The target is a Bacteroidota protein containing a response regulator receiver domain, and the sequence shown may be just one domain of it.

Target sequence: MTNKIEKLKCILLIDDDEATNFYHQMILEDEGIDMHIQSARSAKEGLDFLLSKGDFVGYPLPGIIFLDINMPGMNGWDFLEEYNELSKDIHERSVVTILTTSDNPDDKERAAKIPIVKEFVHKPLTPEAFWKVAKENFVVN

The site centres on a target helix carrying E18, A19, T20, F22, Y23, Q25, M26, I27, E29 and D30. It also includes P127 and E128 in another helix, and loop residues D17, R41, K123, P124 and T126. The binder is a helical minibinder of 63 residues.

Starting design: REEAREILRQFRQLFRMLREAQGDGENSEEIFEEFIELVREHKGVFKLLNKDEKAFAEFLREQ

A model of the two together, with the target as the first chain:
């Protein structure tokens, strides 16, 4: 498992719940993922990371973004609107997986209409769901 | 320090139980919520662990 998802250098976890971000980081590290895993506690912080603002200078751009929809203030749908206005270099390097506890089938249908969203997954993230995203979008050795 | 280590042992146990329960929907949801509550009850402990990436990785590799 030390090899290697080619061209994936960073994973970004966006969830306002620190404990959930911590759990998802544990899952990824337990799977042997050896790359930068960044947590963001808000949509704004996630966007700041993508834009390399402040203390985020020097990190690789994420290739996979795990995004919670239900966040206070700027929610995950708001994040996707802002993300879509970022440069195409960011769009072409990243895939978005929505993680949610939502029972609302309209959310899944809405997500299916957004081309940069590759998966819609119920929390918590499982190793199987992660590897599905990785294998569908990257070369896994 | 001893209290932090005991909290981390409980945390590892819940994490292992959750990994073993994956695919058993009701059981895994309950274990996940218990895990989340443990982290929330002991934020100071987990924040210190998160500041040291090498210590965190080493913690995950321990049995």
């Amino acid at each position: 498992m030390t090899n290697k998802i080619e061209k994936l250098k960073c994973i970004l976890l966006i969830d306002d719940d620190e404990a959930t971000n911590f759990y998802h980081q544990m899952i990824l590290e337990d799977e042997g993922i050896d790359m930068h895993i960044q947590s963001a506690r808000s949509a704004k912080e996630g966007l700041d990371f993508l834009l390399s603002k402040g203390d985020f200078v020097g990190y690789p751009l994420p290739g996979i973004i795990f995004l919670d929809i239900n966040m206070p203030g700027m929610n995950g749908w708001d994040f996707l609107e802002e993300y879509n206005e970022l440069s195409k270099d960011i769009h072409e390097r990243s895939v978005v997986t929505i993680l949610t506890t939502s029972d609302n089938p309209d959310d899944k249908e809405r997500a299916a209409k957004i081309p940069i969203v590759k998966e819609f997954v119920h929390k918590p993230l499982t190793p199987e769901a992660f590897w599905k995203v990785a294998k569908e979008n990257f070369v896994v050795n | 320090r001893e209290e932090a280590r005991e909290i981390l042992r409980q945390f590892r146990q819940l994490f292992r139980m959750l990994r073993e329960a994956q695919g058993d929907g009701e059981n895994s949801e309950e274990i996940f919520e218990e895990f989340i509550e443990l982290v929330r009850e002991h934020k100071g402990v987990f924040k210190l662990l998160n500041k040291d990436e090498k210590a965190f990785a080493e913690f995950l590799r321990e049995q």

All structures and binding changes here come from computation, and none is an experimental observation. Mutations always refer to the binder. Each variant is built on, and compared with, the best design so far, called the reference. The first reference is the starting design, which has no reliable modelled position on the target.

What happens with E29W/L49P/F59N, spread over binder helices 2, 3 and 4?

Prediction: binding is weaker. Neither design docks convincingly, so there are no contacts to explain the difference. Proline tends to disrupt helices and asparagine gives up the hydrophobic bulk of phenylalanine, so the fold may suffer. The starting design remains the reference.

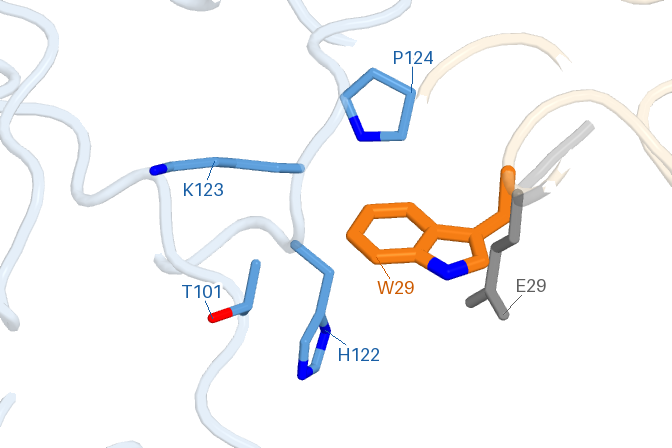
E29W near target T101, H122, K123 and P124, with the old side chain gray, the new one orange and target residues blue. Here and below, any dashes link polar atoms that lie close in one sampled model; the discussion ignores those that don't recur across predictions.

How does the binder respond to F15V/F32V/F46L, which exchanges aromatic rings in helices 1, 2 and 3 for smaller aliphatic groups?

Prediction: this variant binds more weakly, and it is dropped. Its placement is also uncertain. Smaller side chains offer less surface to bury, within the binder or against the target, but no single mutation can be blamed.

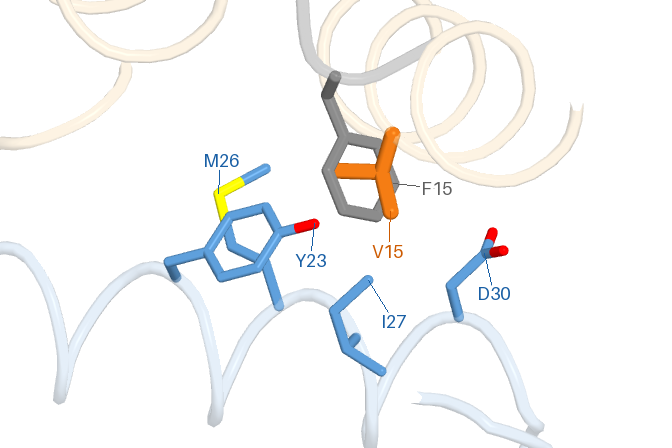
F15V with target Y23, M26, I27 and D30.

What about K43E/K47E, a pair of charge reversals in helix 3?

Prediction: binding is essentially unchanged, so the reference stays. With neither design settling on the target, the result says little about which charge these positions would prefer in a formed interface.

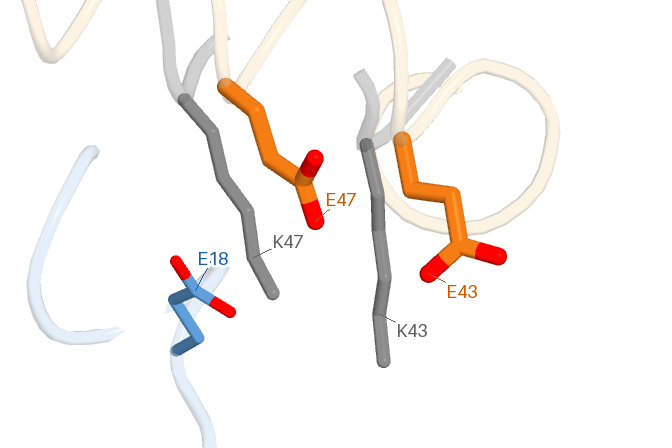
K43E and K47E with target E18.

What does R19Y/A57R do, removing an arginine from helix 1 and adding one to helix 4?

Prediction: binding is stronger, and this variant becomes the reference. The binder now has a well-defined pose. Its Y19 rests against target Y23, I27 and D30, and hydrogen-bonds to D30 and the backbone of M26. Its R57 lies along target F22, M26 and E29, forming a salt bridge with E29. Arginine suits such a spot because its hydrocarbon stem can cover nonpolar residues while its tip reaches an acid. This variant alone cannot divide the credit between the two mutations.

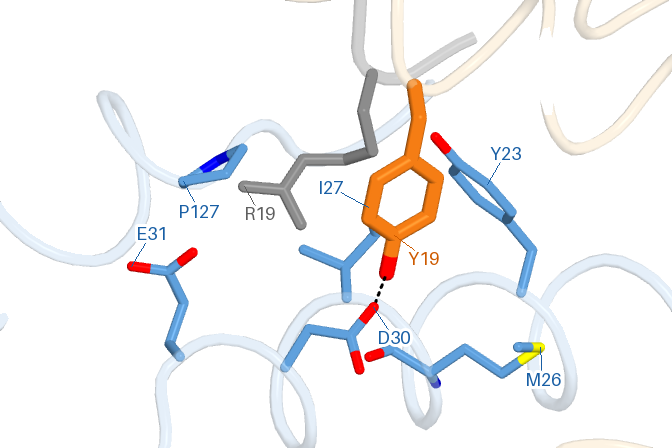
R19Y with target Y23, M26, I27, D30, E31 and P127.

Where does I36M/N50D, in helices 2 and 3, take the design?

Prediction: binding is much weaker, and the variant is rejected. In the reference, binder I36 touches target D17 and A19, and binder N50 touches target F22. The variant loses its defined pose. Methionine is more flexible than isoleucine, and aspartate brings negative charge toward an already acidic helix, so either could be responsible.

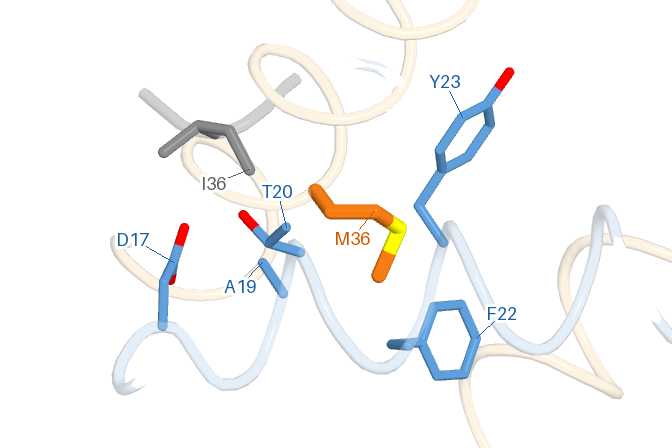
I36M, with the variant overlaid on the earlier design's pose, beside target D17, A19, T20, F22 and Y23.

And I36M together with larger aromatics in helices 3 and 4, as I36M/F46W/F56Y?

Prediction: binding again weakens sharply, leaving the reference in place. Binder F46 had covered target E18, A19 and F22, and binder F56 had also met F22. No dependable pose remains. The extra bulk and polar groups may fit poorly around target F22, although I36M is shared with the previous variant and could account for both losses.

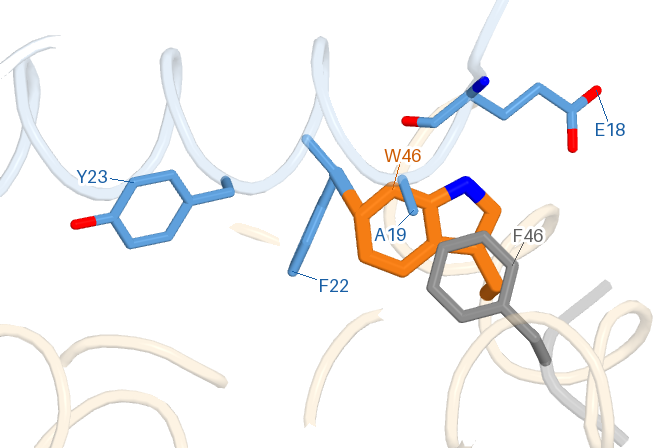
F46W with target E18, A19, F22 and Y23.

What follows from Y19R, which returns this helix 1 position to its starting residue?

Prediction: binding is much stronger, giving a new reference. The packing and hydrogen bonds of tyrosine give way to a salt bridge between binder R19 and target D30. Elsewhere, binder L18 gains contact with target I27, binder F35 with target F22, and binder E29 with target P124, while some contacts around the rim disappear. Arginine probably complements this acidic end of the helix better and lets its neighbours settle differently.

The design now differs from the start only by A57R, so that mutation alone is enough for a large predicted gain. R19Y, for all its contacts, was holding the earlier variant back.

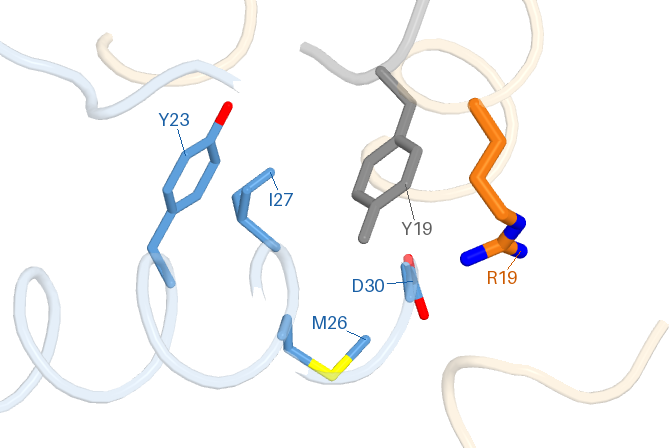
Y19R with target Y23, M26, I27 and D30.

What is the effect of V39Y, a small branched residue in helix 2 replaced by an aromatic one?

Prediction: binding is far weaker, and valine is retained. Binder V39 touched target A19, whereas tyrosine reaches E18, A19 and F22 and hydrogen-bonds to E18. But the whole binder shifts. Although binder F11 and F15 find new contacts, binder L18 leaves target I27 and binder F35 leaves target A19. The ring seems too large for this space, making its own contacts at the expense of the surrounding fit.

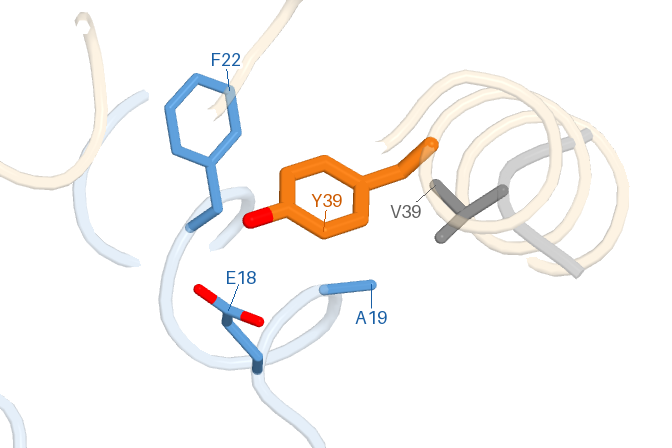
V39Y with target E18, A19 and F22.

How does Q22P/F46M/F56L fare, with a proline in the loop after helix 1 and aliphatic residues in helices 3 and 4?

Prediction: a large loss of binding, so the variant is discarded. Binder Q22 only grazed target E128, while binder F46 and F56 both lay against target F22. The variant cannot be placed reliably. Removing both rings is a plausible cause, though proline could also distort the loop.

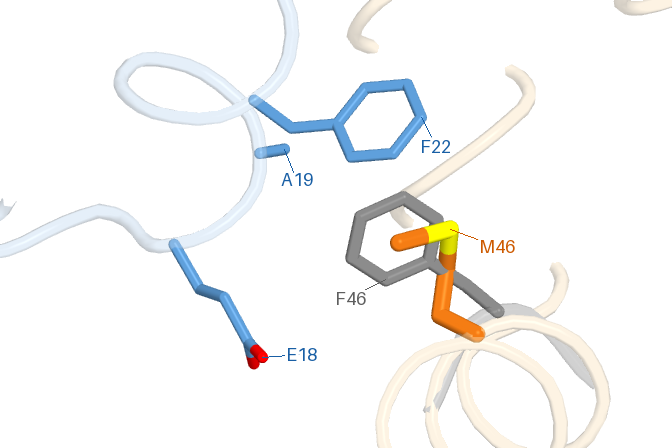
F46M, with the variant superimposed on the earlier design's pose, beside target E18, A19 and F22.

What if a charge is neutralized in helix 2 alongside the tyrosine, as E29Q/V39Y?

Prediction: binding is much weaker than in the reference, which stands. Binder E29 rested on target P124, while glutamine only brushes K123 and P124. Binder Y39 hydrogen-bonds to target E18 as before, and binder R40 gains a salt bridge with target D17. However, binder F35 and F46 both lose target A19, and F46 also loses target E18. The tyrosine again appears to displace useful neighbours.

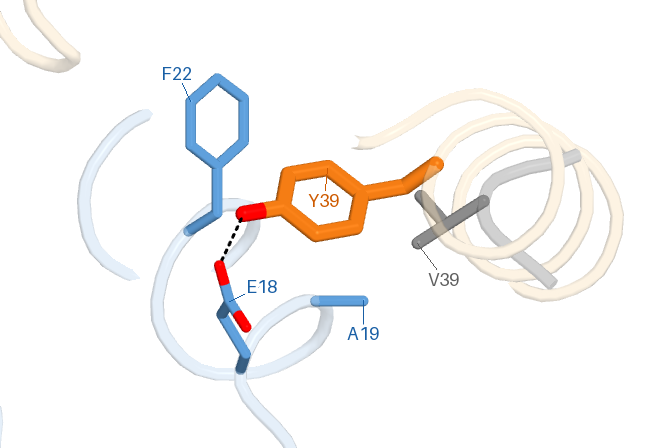
V39Y, from the E29Q/V39Y variant, with target E18, A19 and F22.

What comes of L18M/F35N/I36V, in helices 1 and 2?

Prediction: binding drops steeply, and none of these mutations is kept. Binder L18 had contacted target Y23 and I27, binder F35 had spanned target A19, F22 and Y23, and binder I36 had met target A19. The pose is now uncertain. F35N is the likeliest culprit, since it puts a small polar group over a hydrophobic patch, but it is not tested alone.

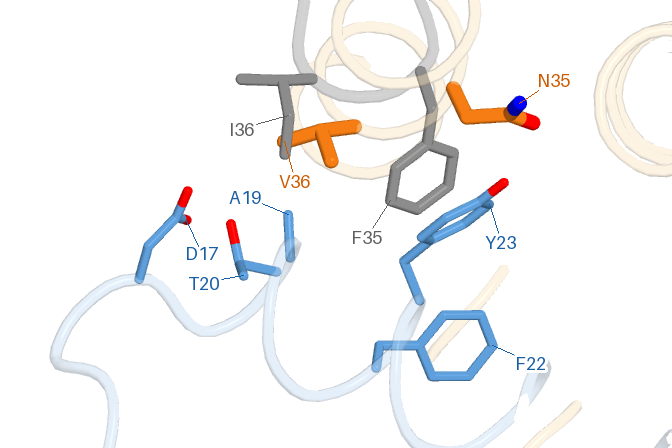
I36V and F35N with target D17, A19, T20, F22 and Y23.

How about F15A/G23P/S28H, which alters helix 1, the following loop and helix 2?

Prediction: binding is stronger, and all three mutations pass into the new reference. Binder F15 had covered target F22, Y23 and M26, whereas alanine just reaches M26. Binder L18 and F35 now contact that methionine. Binder G23 had skimmed target E128; proline sits against target P127 and makes a backbone-to-backbone hydrogen bond with E128. Binder S28 had only light contact with target Y23 and P124; histidine rests on T126 and P127 and makes a backbone hydrogen bond with Y23.

Binder R19 still touches target D30 but loses the salt bridge. A stiffer loop and fuller contact around target P127 may outweigh the losses, though the individual contributions are unknown.

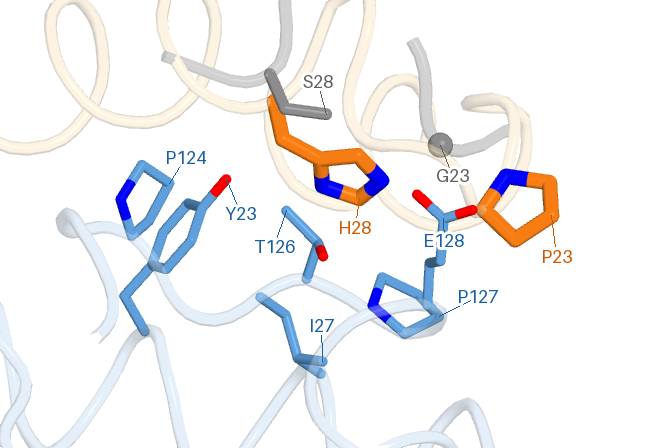
S28H and G23P with target Y23, I27, P124, T126, P127 and E128.

What does E53L do, exchanging an acid in helix 4 for a hydrophobic residue?

Prediction: binding is much weaker, so glutamate stays. Binder E53 scarcely touched target F22. Leucine makes fuller contact with that ring, while binder N50 loses its own. Leucine may crowd out the asparagine, but this small exchange does not readily explain so large a loss.

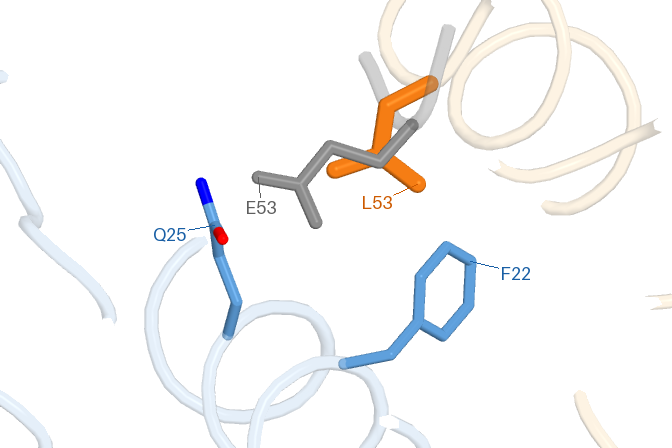
E53L with target F22 and Q25.

What happens when the tyrosine in helix 2 is paired with a smaller residue in helix 3, as V39Y/N50A?

Prediction: the variant binds more weakly and is set aside. Binder Y39 again extends from target A19 to E18 and F22, while alanine gives up the contact of binder N50 with target F22. The salt bridge from binder R40 to target D17 reappears, but binder F35 loses target A19, binder F46 loses target E18, and the hydrogen bond between binder H28 and target Y23 breaks. Binder E53 also comes close to target E18, a probable repulsion.

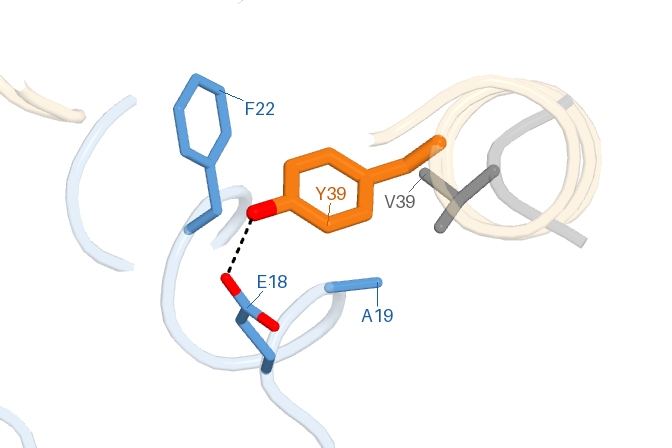
V39Y, from the V39Y/N50A variant, with target E18, A19 and F22.

And with both changes in helix 3, as F46M/N50A?

Prediction: binding is far weaker, and the reference holds. Of the target residues that binder F46 covered, methionine keeps E18 but loses A19 and F22. Binder A50 has no lasting contact, and the salt bridge from binder K47 to target E18 disappears. Together the mutations seem to loosen this helix from the target.

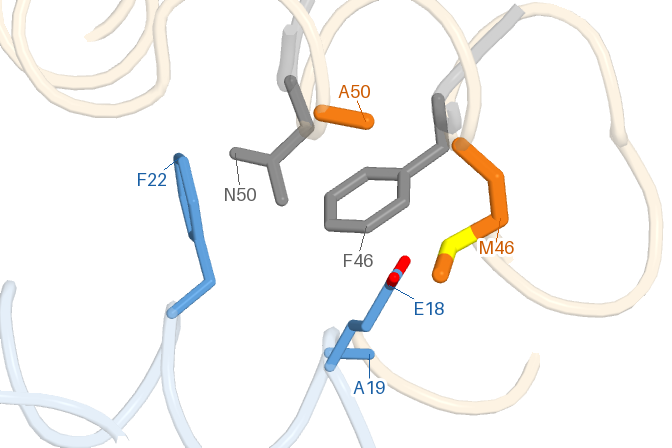
F46M and N50A with target E18, A19 and F22.

What is the result of I31V/V39Y/A55L, in helices 2 and 4?

Prediction: binding weakens greatly, and the variant is not adopted. Shortening binder I31 leaves only a glancing contact with target Y23, and position 55 stays clear of the target with either residue. Binder Y39 repeats its contacts, including the hydrogen bond to target E18. Binder R19 regains its salt bridge and binder F11 reaches target F22 and M26, but binder F32 loses target K123, F35 loses target A19 and F46 loses target E18. Every variant containing V39Y separates binder F35 from target A19, which supports the idea of crowding.

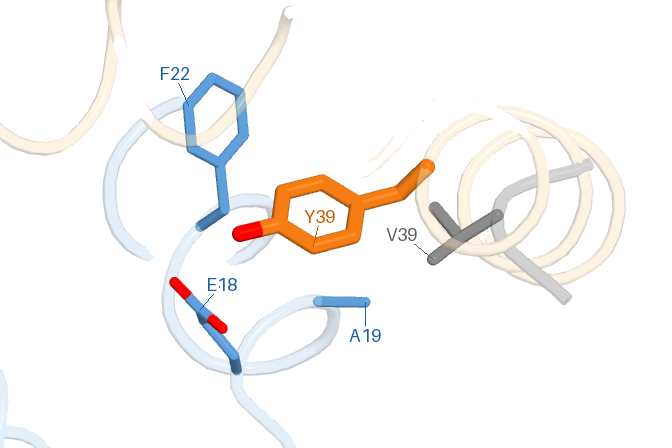
V39Y, from the I31V/V39Y/A55L variant, with target E18, A19 and F22.

What does L18A do, trimming a side chain in helix 1?

Prediction: binding stays about the same, and the reference is kept. Binder L18 lay against target Y23, M26 and I27, which alanine only grazes. Binder A15 moves onto target M26, while binder H28 loses its hydrogen bond, F32 loses target K123 and F35 loses target M26. The contacts do not explain why this costs so little, but leucine appears dispensable here.

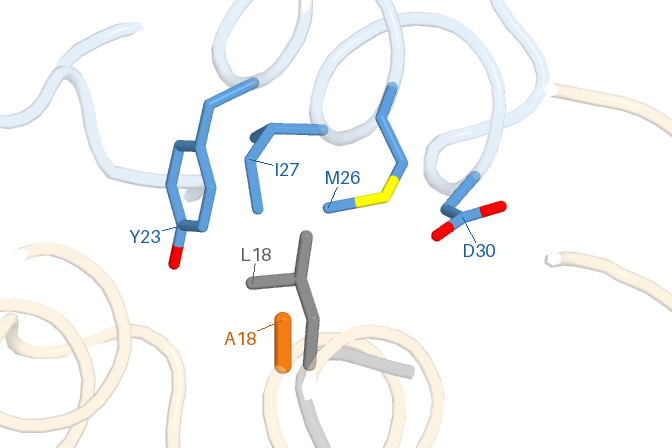
L18A with target Y23, M26, I27 and D30.

The best design overall is the starting sequence with F15A/G23P/S28H/A57R. Its predicted binding is much stronger than at the start, and its interface is modelled with confidence.

Final design: REEAREILRQFRQLARMLREAQPDGENHEEIFEEFIELVREHKGVFKLLNKDEKAFREFLREQ

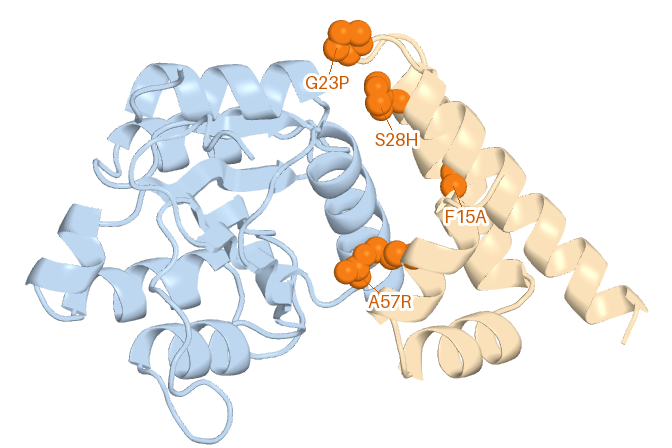
The whole final complex, with the target pale blue, the binder pale orange and side chains that differ from the start as orange spheres.

The predictions favor a close-fitting, largely hydrophobic cover over target A19, F22, Y23 and M26. Binder F32, F35, F46 and F56 supply the rings, supported by I31, I36, N50 and L60. Most evidence for these positions comes from combined mutations or contacts alone, so it speaks for the group more than for any member. Position 39 favors compact valine over tyrosine, while position 18 tolerates leucine or alanine.

Around that patch, the predictions favor positive side chains facing the target's acids. The clearest case is binder R57, which covers target F22 and M26 and pairs with target E29. Binder R61 pairs with target E29 and D30, and binder K47 with target E18, despite lying near target R41. Beside target D30, arginine is preferred to tyrosine at binder position 19. Near target P127, binder P23 and H28 are favored in combination with A15.

The changes to avoid, by these predictions, are tyrosine at binder position 39, leucine at 53, and combinations that shrink, enlarge or add polarity to the phenylalanines at 35, 46 and 56. A side chain that gains contacts can still weaken predicted binding, so each mutation is best judged together with what happens to its neighbours.